Q: Which surface of the target does this binder cover? The target is a nucleotidyltransferase family protein from an unclassified Bosea, and the design is a 67-residue minibinder.

Target: MPKALHETLAAAAGIMAVAREPWWVIASAAIALHGGRVSDVADVDILASVADARRVARQLGLELRAPAPHPRFRSEVYLSWGGAPLPVEFMAGFAVRAGDAWREIVPATRQVVRVGGVALPVPEREELRAIVESFGRAKDLRRVDLLPRD

Starting binder: TIEALIRAFASSKDPRLRRLAREVLASADDPDALRPAFFKLLRLYSELRQRQNRGRDSRRGRPRFRL

This is the structural model for those sequences.
Amino acid sequence: MPKALHETLAAAAGIMAVAREPWWVIASAAIALHGGRVSDVADVDILASVADARRVARQLGLELRAPAPHPRFRSEVYLSWGGAPLPVEFMAGFAVRAGDAWREIVPATRQVVRVGGVALPVPEREELRAIVESFGRAKDLRRVDLLPRD
Amino acid sequence: TIEALIRAFASSKDPRLRRLAREVLASADDPDALRPAFFKLLRLYSELRQRQNRGRDSRRGRPRFRL
Repeated sequence: MPKALHETLAAAAGIMAVAREPWWVIASAAIALHGGRVSDVADVDILASVADARRVARQLGLELRAPAPHPRFRSEVYLSWGGAPLPVEFMAGFAVRAGDAWREIVPATRQVVRVGGVALPVPEREELRAIVESFGRAKDLRRVDLLPRD
Repeated sequence: TIEALIRAFASSKDPRLRRLAREVLASADDPDALRPAFFKLLRLYSELRQRQNRGRDSRRGRPRFRL
């Protein structure tokens, strides 16, 4: 695992120690945590509850700002923190476009991956695959193909 | 590791970052002291990075999903 990604994941886990509800690493960083050889992990994406995301914002002194409209993604609460080697994105009330509707992403599974003494929760492999596939972009399909198979 | 990240801050050119990083390291065996010290350090670092980023003025543009 690249040093920048490892340090960023460690910082994110430290920040999320304030969480009172379940949270997950998702997207390309979660694929890497599952052993996928993702060469272009550019950030760490955290899915959290609205209450916990607001708690993080207060602790870090970050403004809550709505993200720019996106045809595929929506989030009730969104934070970006640039204090680690890679950006850390916190999303709560996160939803993906599904036809004419929005589908909120709330993982039903939670697996803890340990990297250098840091515990990082992710959706289990097949749920993560389904979540990333639902993002609907060509790059998402390429990333899903990097998930290990049994 | 988190420890390696904190030690990098302890070598920072900014004296406030150095002081807060040492406070975090000194609090390693006391979780009740560690958490506030850690967030104090991260808050200062985030403010310093935001100040530098204002030269590129990301405040006018809404943040974008990076997924």

A: The site runs from the target helices bearing Ile15 and Leu60, past Trp81 and the loop after it, to the strand residues Phe73, Tyr78 and Met91 and a charged area around Asp43 and Lys139. All structures and binding effects here are computed by modelling the interface, not measured.

Q: The starting design is our baseline. How does R35K+Q50V+R59Y+L67A compare?

A: It ranks worse. The substitutions fall in the binder's third helix and the loop that forms its tail. Neither this candidate nor the starting design can be placed reliably on the target, so contacts cannot explain the difference.

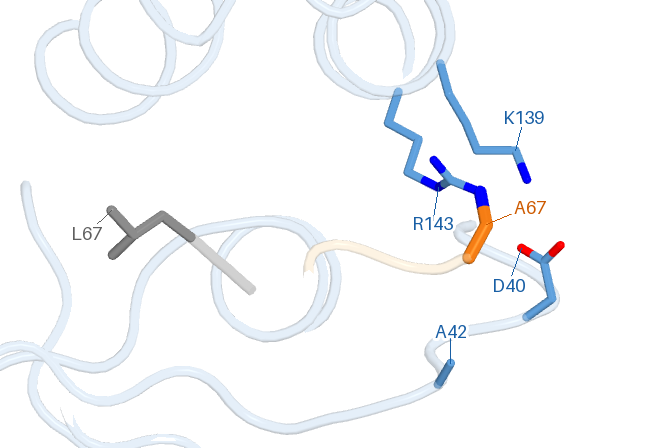
L67A near target Asp40, Ala42, Lys139 and Arg143, with the old binder laid onto the new pose, the old side chain gray, the new one orange and target residues blue. The close-ups each come from a single predicted structure, whose polar contacts are dashed; the text goes by what most predictions agree on, which may be fewer bonds.

Q: What about F38W+S58D+R62A+F65W?

A: The predicted effect is negative, and the baseline stays. The binder gets larger rings in helix 3 and the tail, and its tail becomes less positive. Its placement remains uncertain, leaving no structural explanation.

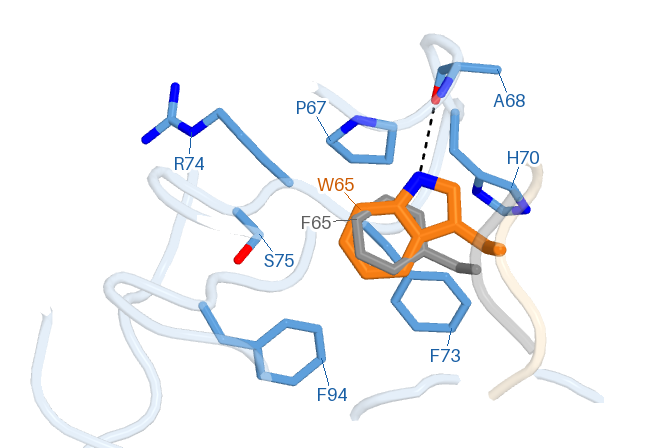
F65W beside target Pro67, His70, Phe73 and Phe94.

Q: What does Y45L do?

A: It ranks far better and becomes the baseline. The binder now takes a well-defined position, with Leu45 of helix 3 resting against target Gly83. Glycine leaves the backbone exposed, and a compact, nonpolar leucine may fit against it more easily than a long tyrosine ring.

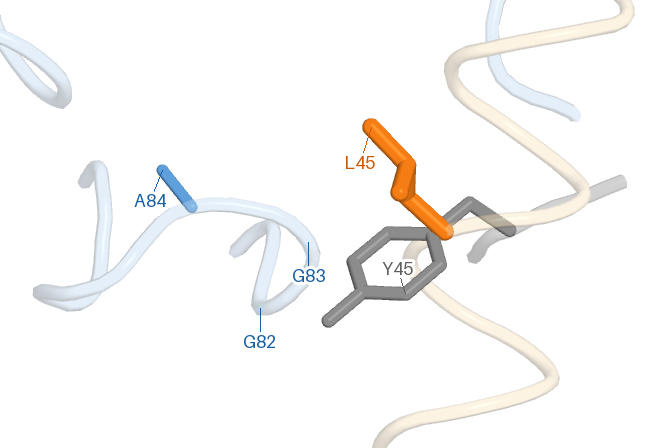
Y45L beside target Gly82, Gly83 and Ala84.

Q: And S46N, at the neighbouring position?

A: The modelled interface improves, so S46N is carried forward. Binder Ser46 already touches target Trp81. Asparagine keeps that contact and adds a hydrogen bond to the backbone of target Gly82, probably because its amide reaches farther than the serine hydroxyl.

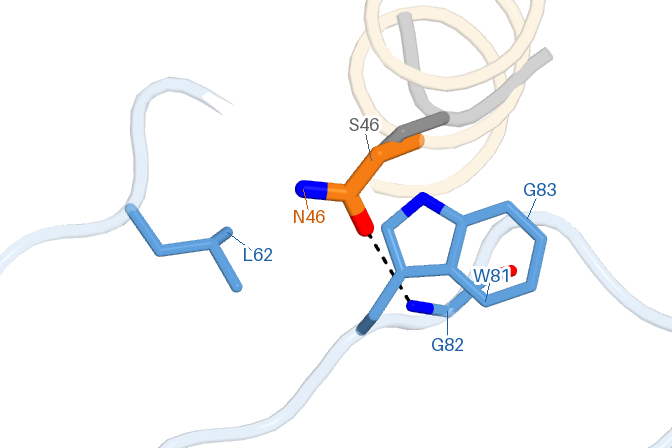
S46N with target Leu62, Trp81, Gly82 and Gly83.

Q: How does N46R fare?

A: It is predicted to be deleterious, and Asn46 stays. Arginine lies against target Leu62 and Trp81 but loses the hydrogen bond to Gly82, and binder Arg49 loses its contact with that glycine too. A precise polar fit to this loop seems to count for more than added reach.

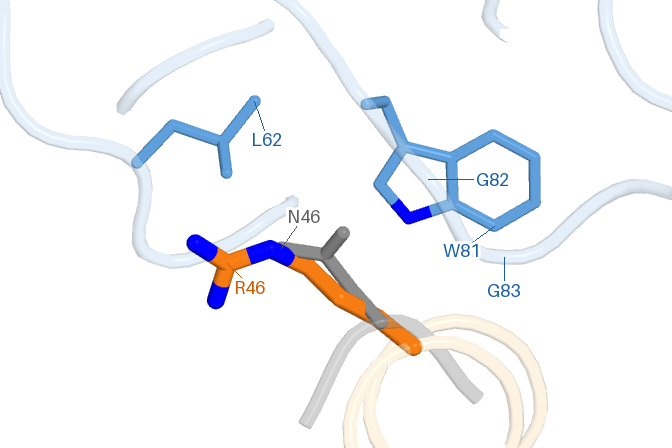
N46R with target Leu62, Trp81, Gly82 and Gly83.

Q: In the tail, what happens with F65M?

A: It is predicted to be neutral and is not kept. Binder Phe65 sits in a largely aromatic patch of the target. Methionine still touches Pro67, Phe73, Arg74 and Tyr78 there, but gives up His70, Ser75, Met91 and Phe94. Binder Arg66 loses its salt bridge to target Glu89, while binder Leu67 trades contacts with target Phe135 and Lys139 for a backbone hydrogen bond to Glu89. The contacts do not explain why these losses cost so little.

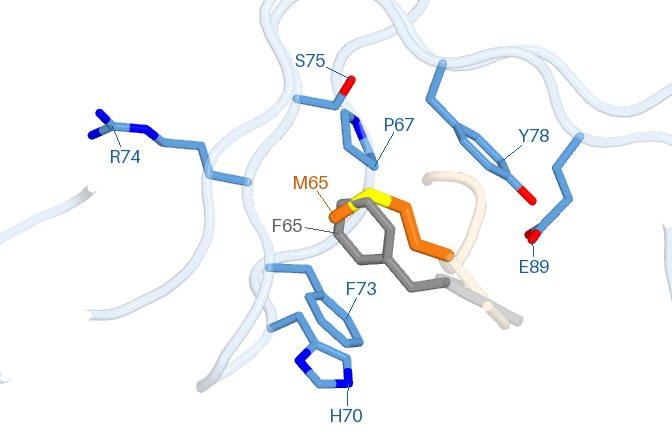
F65M among target Pro67, His70, Phe73, Tyr78 and Glu89.

Q: What is the result of F39L+L42Y+N46Y+P63E?

A: The modelled interface deteriorates sharply, and the binder no longer has a dependable placement. In the baseline, binder Phe39 and Leu42 cover target Ile15 and Leu60, binder Asn46 bonds to target Gly82, and binder Pro63 lies against target Pro67 and Tyr78. The tyrosines may crowd the face of helix 3, but no substitution can be singled out.

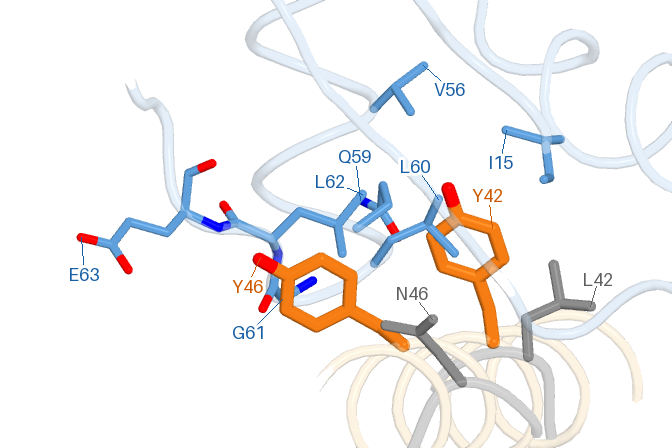
L42Y+N46Y, laid onto the earlier pose, near target Ile15, Val56, Leu60 and Leu62.

Q: Does R66K change anything?

A: The ranking is about the same, so the baseline stands. Binder Arg66 touches target Pro87 and forms a salt bridge with Glu89, whereas lysine only grazes target Asp43, Tyr78 and Glu89. That salt bridge appears to contribute little.

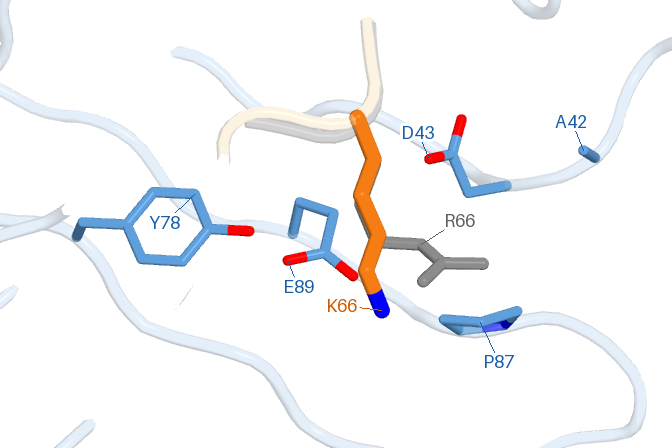
R66K near target Asp43, Tyr78, Pro87 and Glu89.

Q: How about R49W+R62Y+R64S+R66L?

A: This candidate ranks worse. Binder Trp49 still meets target Gly82, but the pose shifts. In the tail, Tyr62 bonds to the target backbone at Ala68 and Pro69, Ser64 bonds to target Asp43, and Leu66 leaves target Glu89 for Phe73 and Phe94. Binder Pro63 loses its packing along target Arg65 to Pro67. The new contacts apparently fail to offset the rearrangement or the lost positive charge.

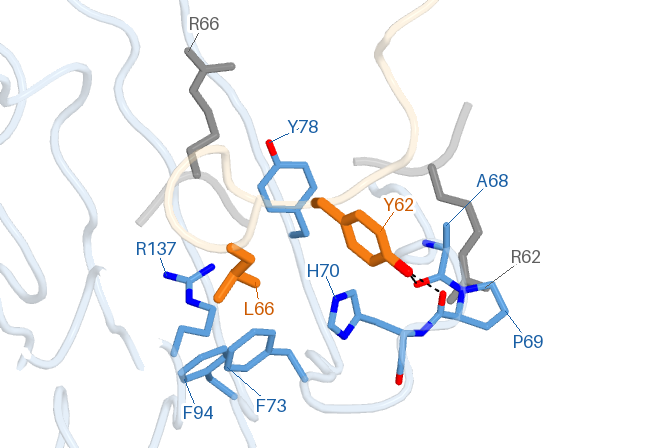
R62Y+R66L near target Ala68, Pro69, Phe73 and Phe94, with the old binder laid onto the new pose.

Q: And R66Q?

A: Its predicted effect is neutral, and it is not adopted. Glutamine still touches target Glu89 but cannot form a salt bridge, which again suggests that binder position 66 does not need a positive charge.

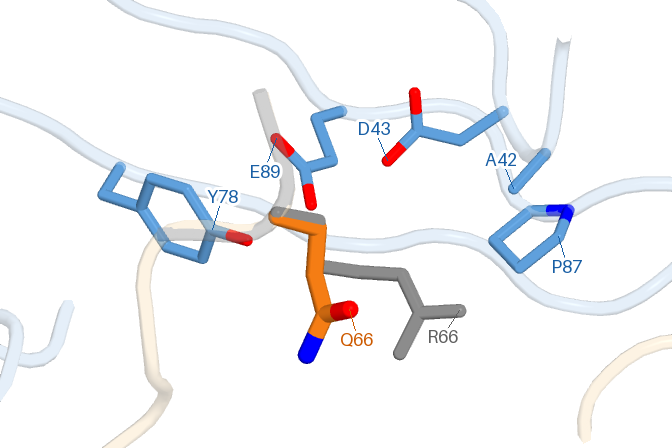
R66Q near target Asp43, Tyr78, Pro87 and Glu89.

Q: Where does I2N+L45F+R64I+L67A rank?

A: Far worse, with no reliable pose. In the baseline, Ile2 of binder helix 1 touches target Ala10, the backbone of binder Arg64 bonds to target Tyr78, and binder Leu67 nestles among target Phe73, Met91, Phe94 and Phe135. Alanine would fill less of that hydrophobic site, and Phe45 returns a ring to where leucine outperforms tyrosine. Either could matter, but their effects are not separated from the rest.

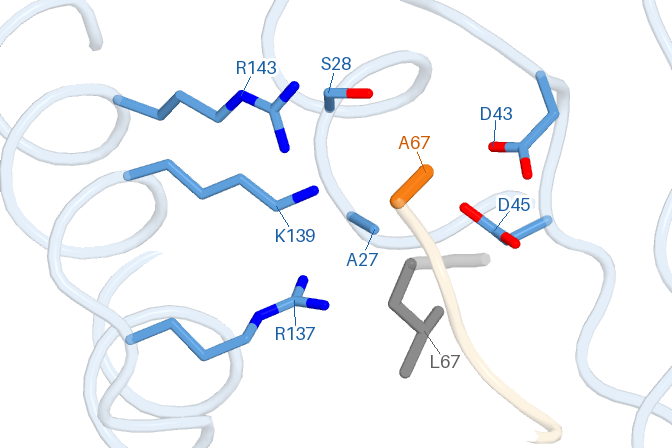
L67A near target Ala27, Ser28, Asp45, Lys139 and Arg143.

Q: What does L42K do by itself?

A: It is predicted to be strongly deleterious, and the binder's position becomes uncertain. Leu42 in helix 3 sits against target Ile15, Leu60 and Trp81. Lysine would bring a charge into this nonpolar cluster, where shedding its water is probably too costly.

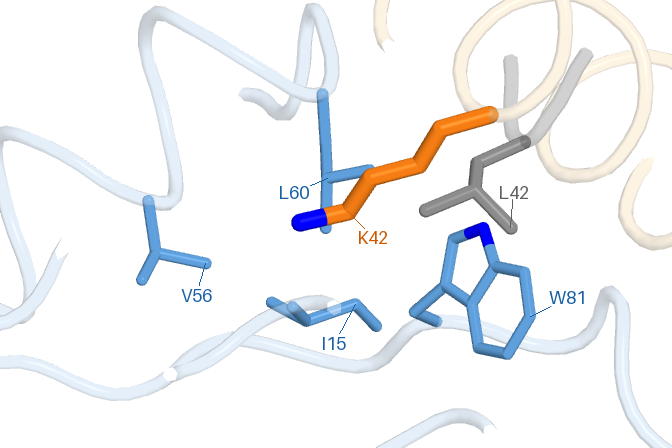
L42K, laid onto the earlier pose, among target Ile15, Val56, Leu60 and Trp81.

Q: What comes of F39Y+R49T+R60Y+L67D?

A: A large negative effect is predicted, and no clear pose emerges. Binder Phe39 had covered target Ile15, Val18 and Leu60, and binder Arg49 had met target Gly82, while binder Arg60 only brushed target Arg65. Adding a hydroxyl at position 39 or a charge in place of Leu67 plausibly disturbs hydrophobic packing, though the cause is not isolated.

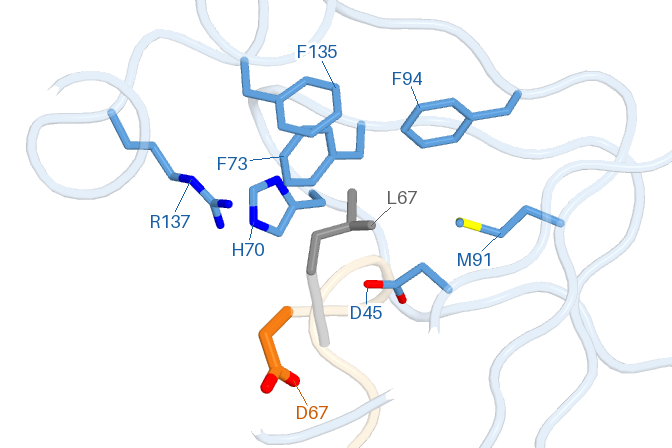
L67D, laid onto the earlier pose, among target Asp45, Phe73, Met91, Phe94 and Phe135.

Q: How does R62L compare?

A: It ranks about level with the baseline, which is retained. Binder Arg62 hydrogen-bonds to the backbone of target Ala66 and Pro67, while leucine merely touches target Ala68. Those bonds seem dispensable, perhaps because water can replace them.

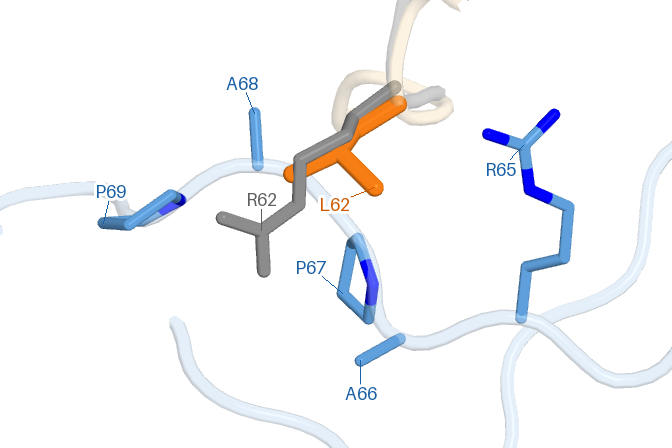
R62L beside target Arg65, Ala66, Pro67, Ala68 and Pro69.

Q: What about I2F+S11E+F65Y+R66D?

A: It is predicted to be beneficial, and the whole set enters the baseline. In helix 1, Phe2 extends the contact with target Ala10 to Ala11, while binder position 11 has no consistent partner before or after. Binder Tyr65 keeps most of the aromatic packing and adds hydrogen bonds to target Ser75 and, through its backbone, Arg137. Binder Asp66 forms a salt bridge with target Lys139 in place of the one to Glu89, despite sitting near the like charge of target Asp43.

Binder Leu67 also gains contact with target Ala27 and hydrogen bonds to Ser28, while binder Arg62 loses its bonds to the target backbone. A better-anchored tail may explain the gain, but no single substitution can take the credit.

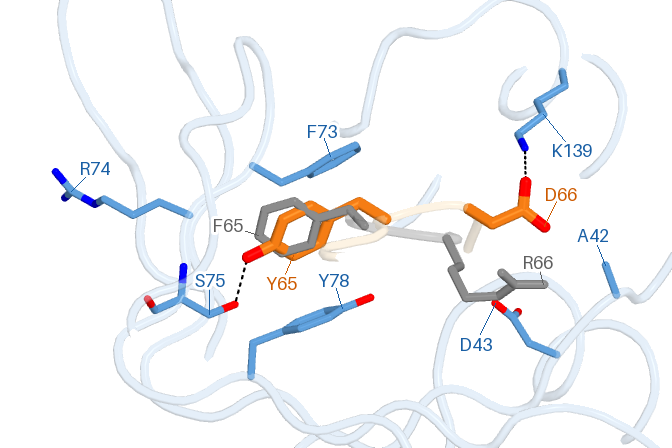
F65Y+R66D with target Asp43, Phe73, Ser75, Tyr78 and Lys139.

Q: What is the effect of A8I?

A: The ranking is essentially unchanged, and the substitution is left out. Neither side chain at this helix 1 position steadily touches the target. Binder Leu5 picks up a contact with target Pro85, to no evident benefit.

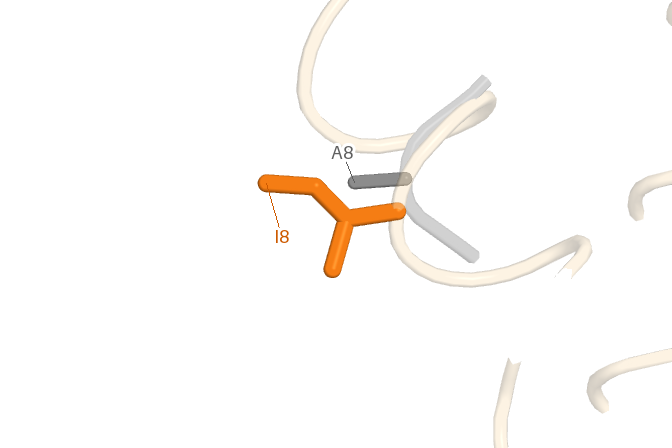
A8I, with no target residue close enough to be drawn.

Q: And F2Y+L5E+L42R+R49F?

A: The candidate ranks far worse and cannot be placed with confidence. In the baseline, binder Phe2 rests on target Ala10 and Ala11, binder Leu5 skims target Glu7, and binder Arg49 donates a hydrogen bond to the backbone of target Ala84, which a phenylalanine ring cannot do. Arg42 puts a charge against target Ile15, Leu60 and Trp81. The L42K result makes that a likely cause, though the other substitutions may contribute.

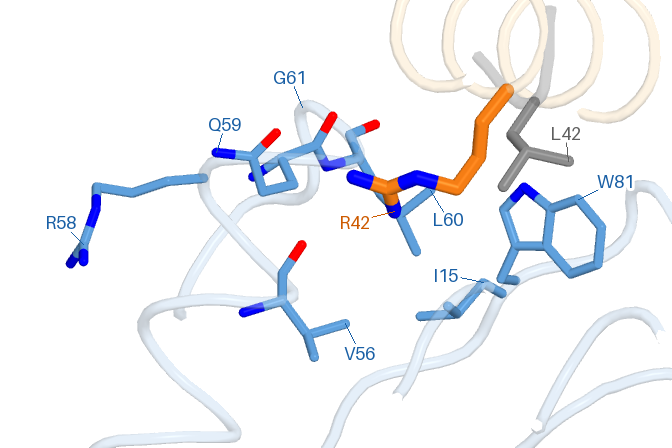
L42R, laid onto the earlier pose, among target Ile15, Val56, Leu60 and Trp81.

Q: Which design is best overall?

A: The one carrying I2F+S11E+Y45L+S46N+F65Y+R66D. It ranks far better than the start, and its interface is predicted with confidence.

Final binder: TFEALIRAFAESKDPRLRRLAREVLASADDPDALRPAFFKLLRLLNELRQRQNRGRDSRRGRPRYDL

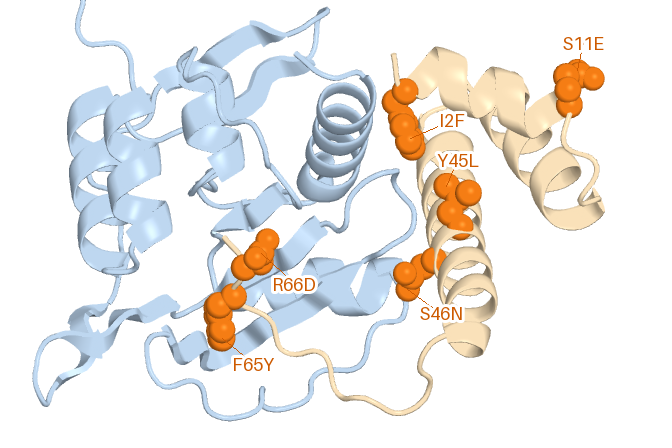
The whole final complex, with the target pale blue, the binder pale orange and side chains that differ from the start as orange spheres.

Q: What does this target want from a binder?

A: The predictions favor a nonpolar face on helix 3, with Phe39 and Leu42 covering the target patch around Ile15 and Leu60. Beside target Gly82 and Gly83, they favor leucine over tyrosine at binder position 45 and a hydrogen-bonding asparagine over serine or arginine at 46. Single substitutions support the choices at 42, 45 and 46.

In the tail, the favored design sets Tyr65 and Leu67 against target Phe73 and Met91 and pairs Asp66 with target Lys139, while Phe2 in helix 1 covers target Ala10 and Ala11. Support for these comes only from combined substitutions. The tail also has some freedom, tolerating leucine at 62, methionine at 65, and lysine or glutamine at 66.

The predictions argue against a positive charge at binder position 42, an aromatic ring at 45 and a long side chain at 46. More tentatively, they disfavor shrinking Leu67 or replacing it with a charged residue.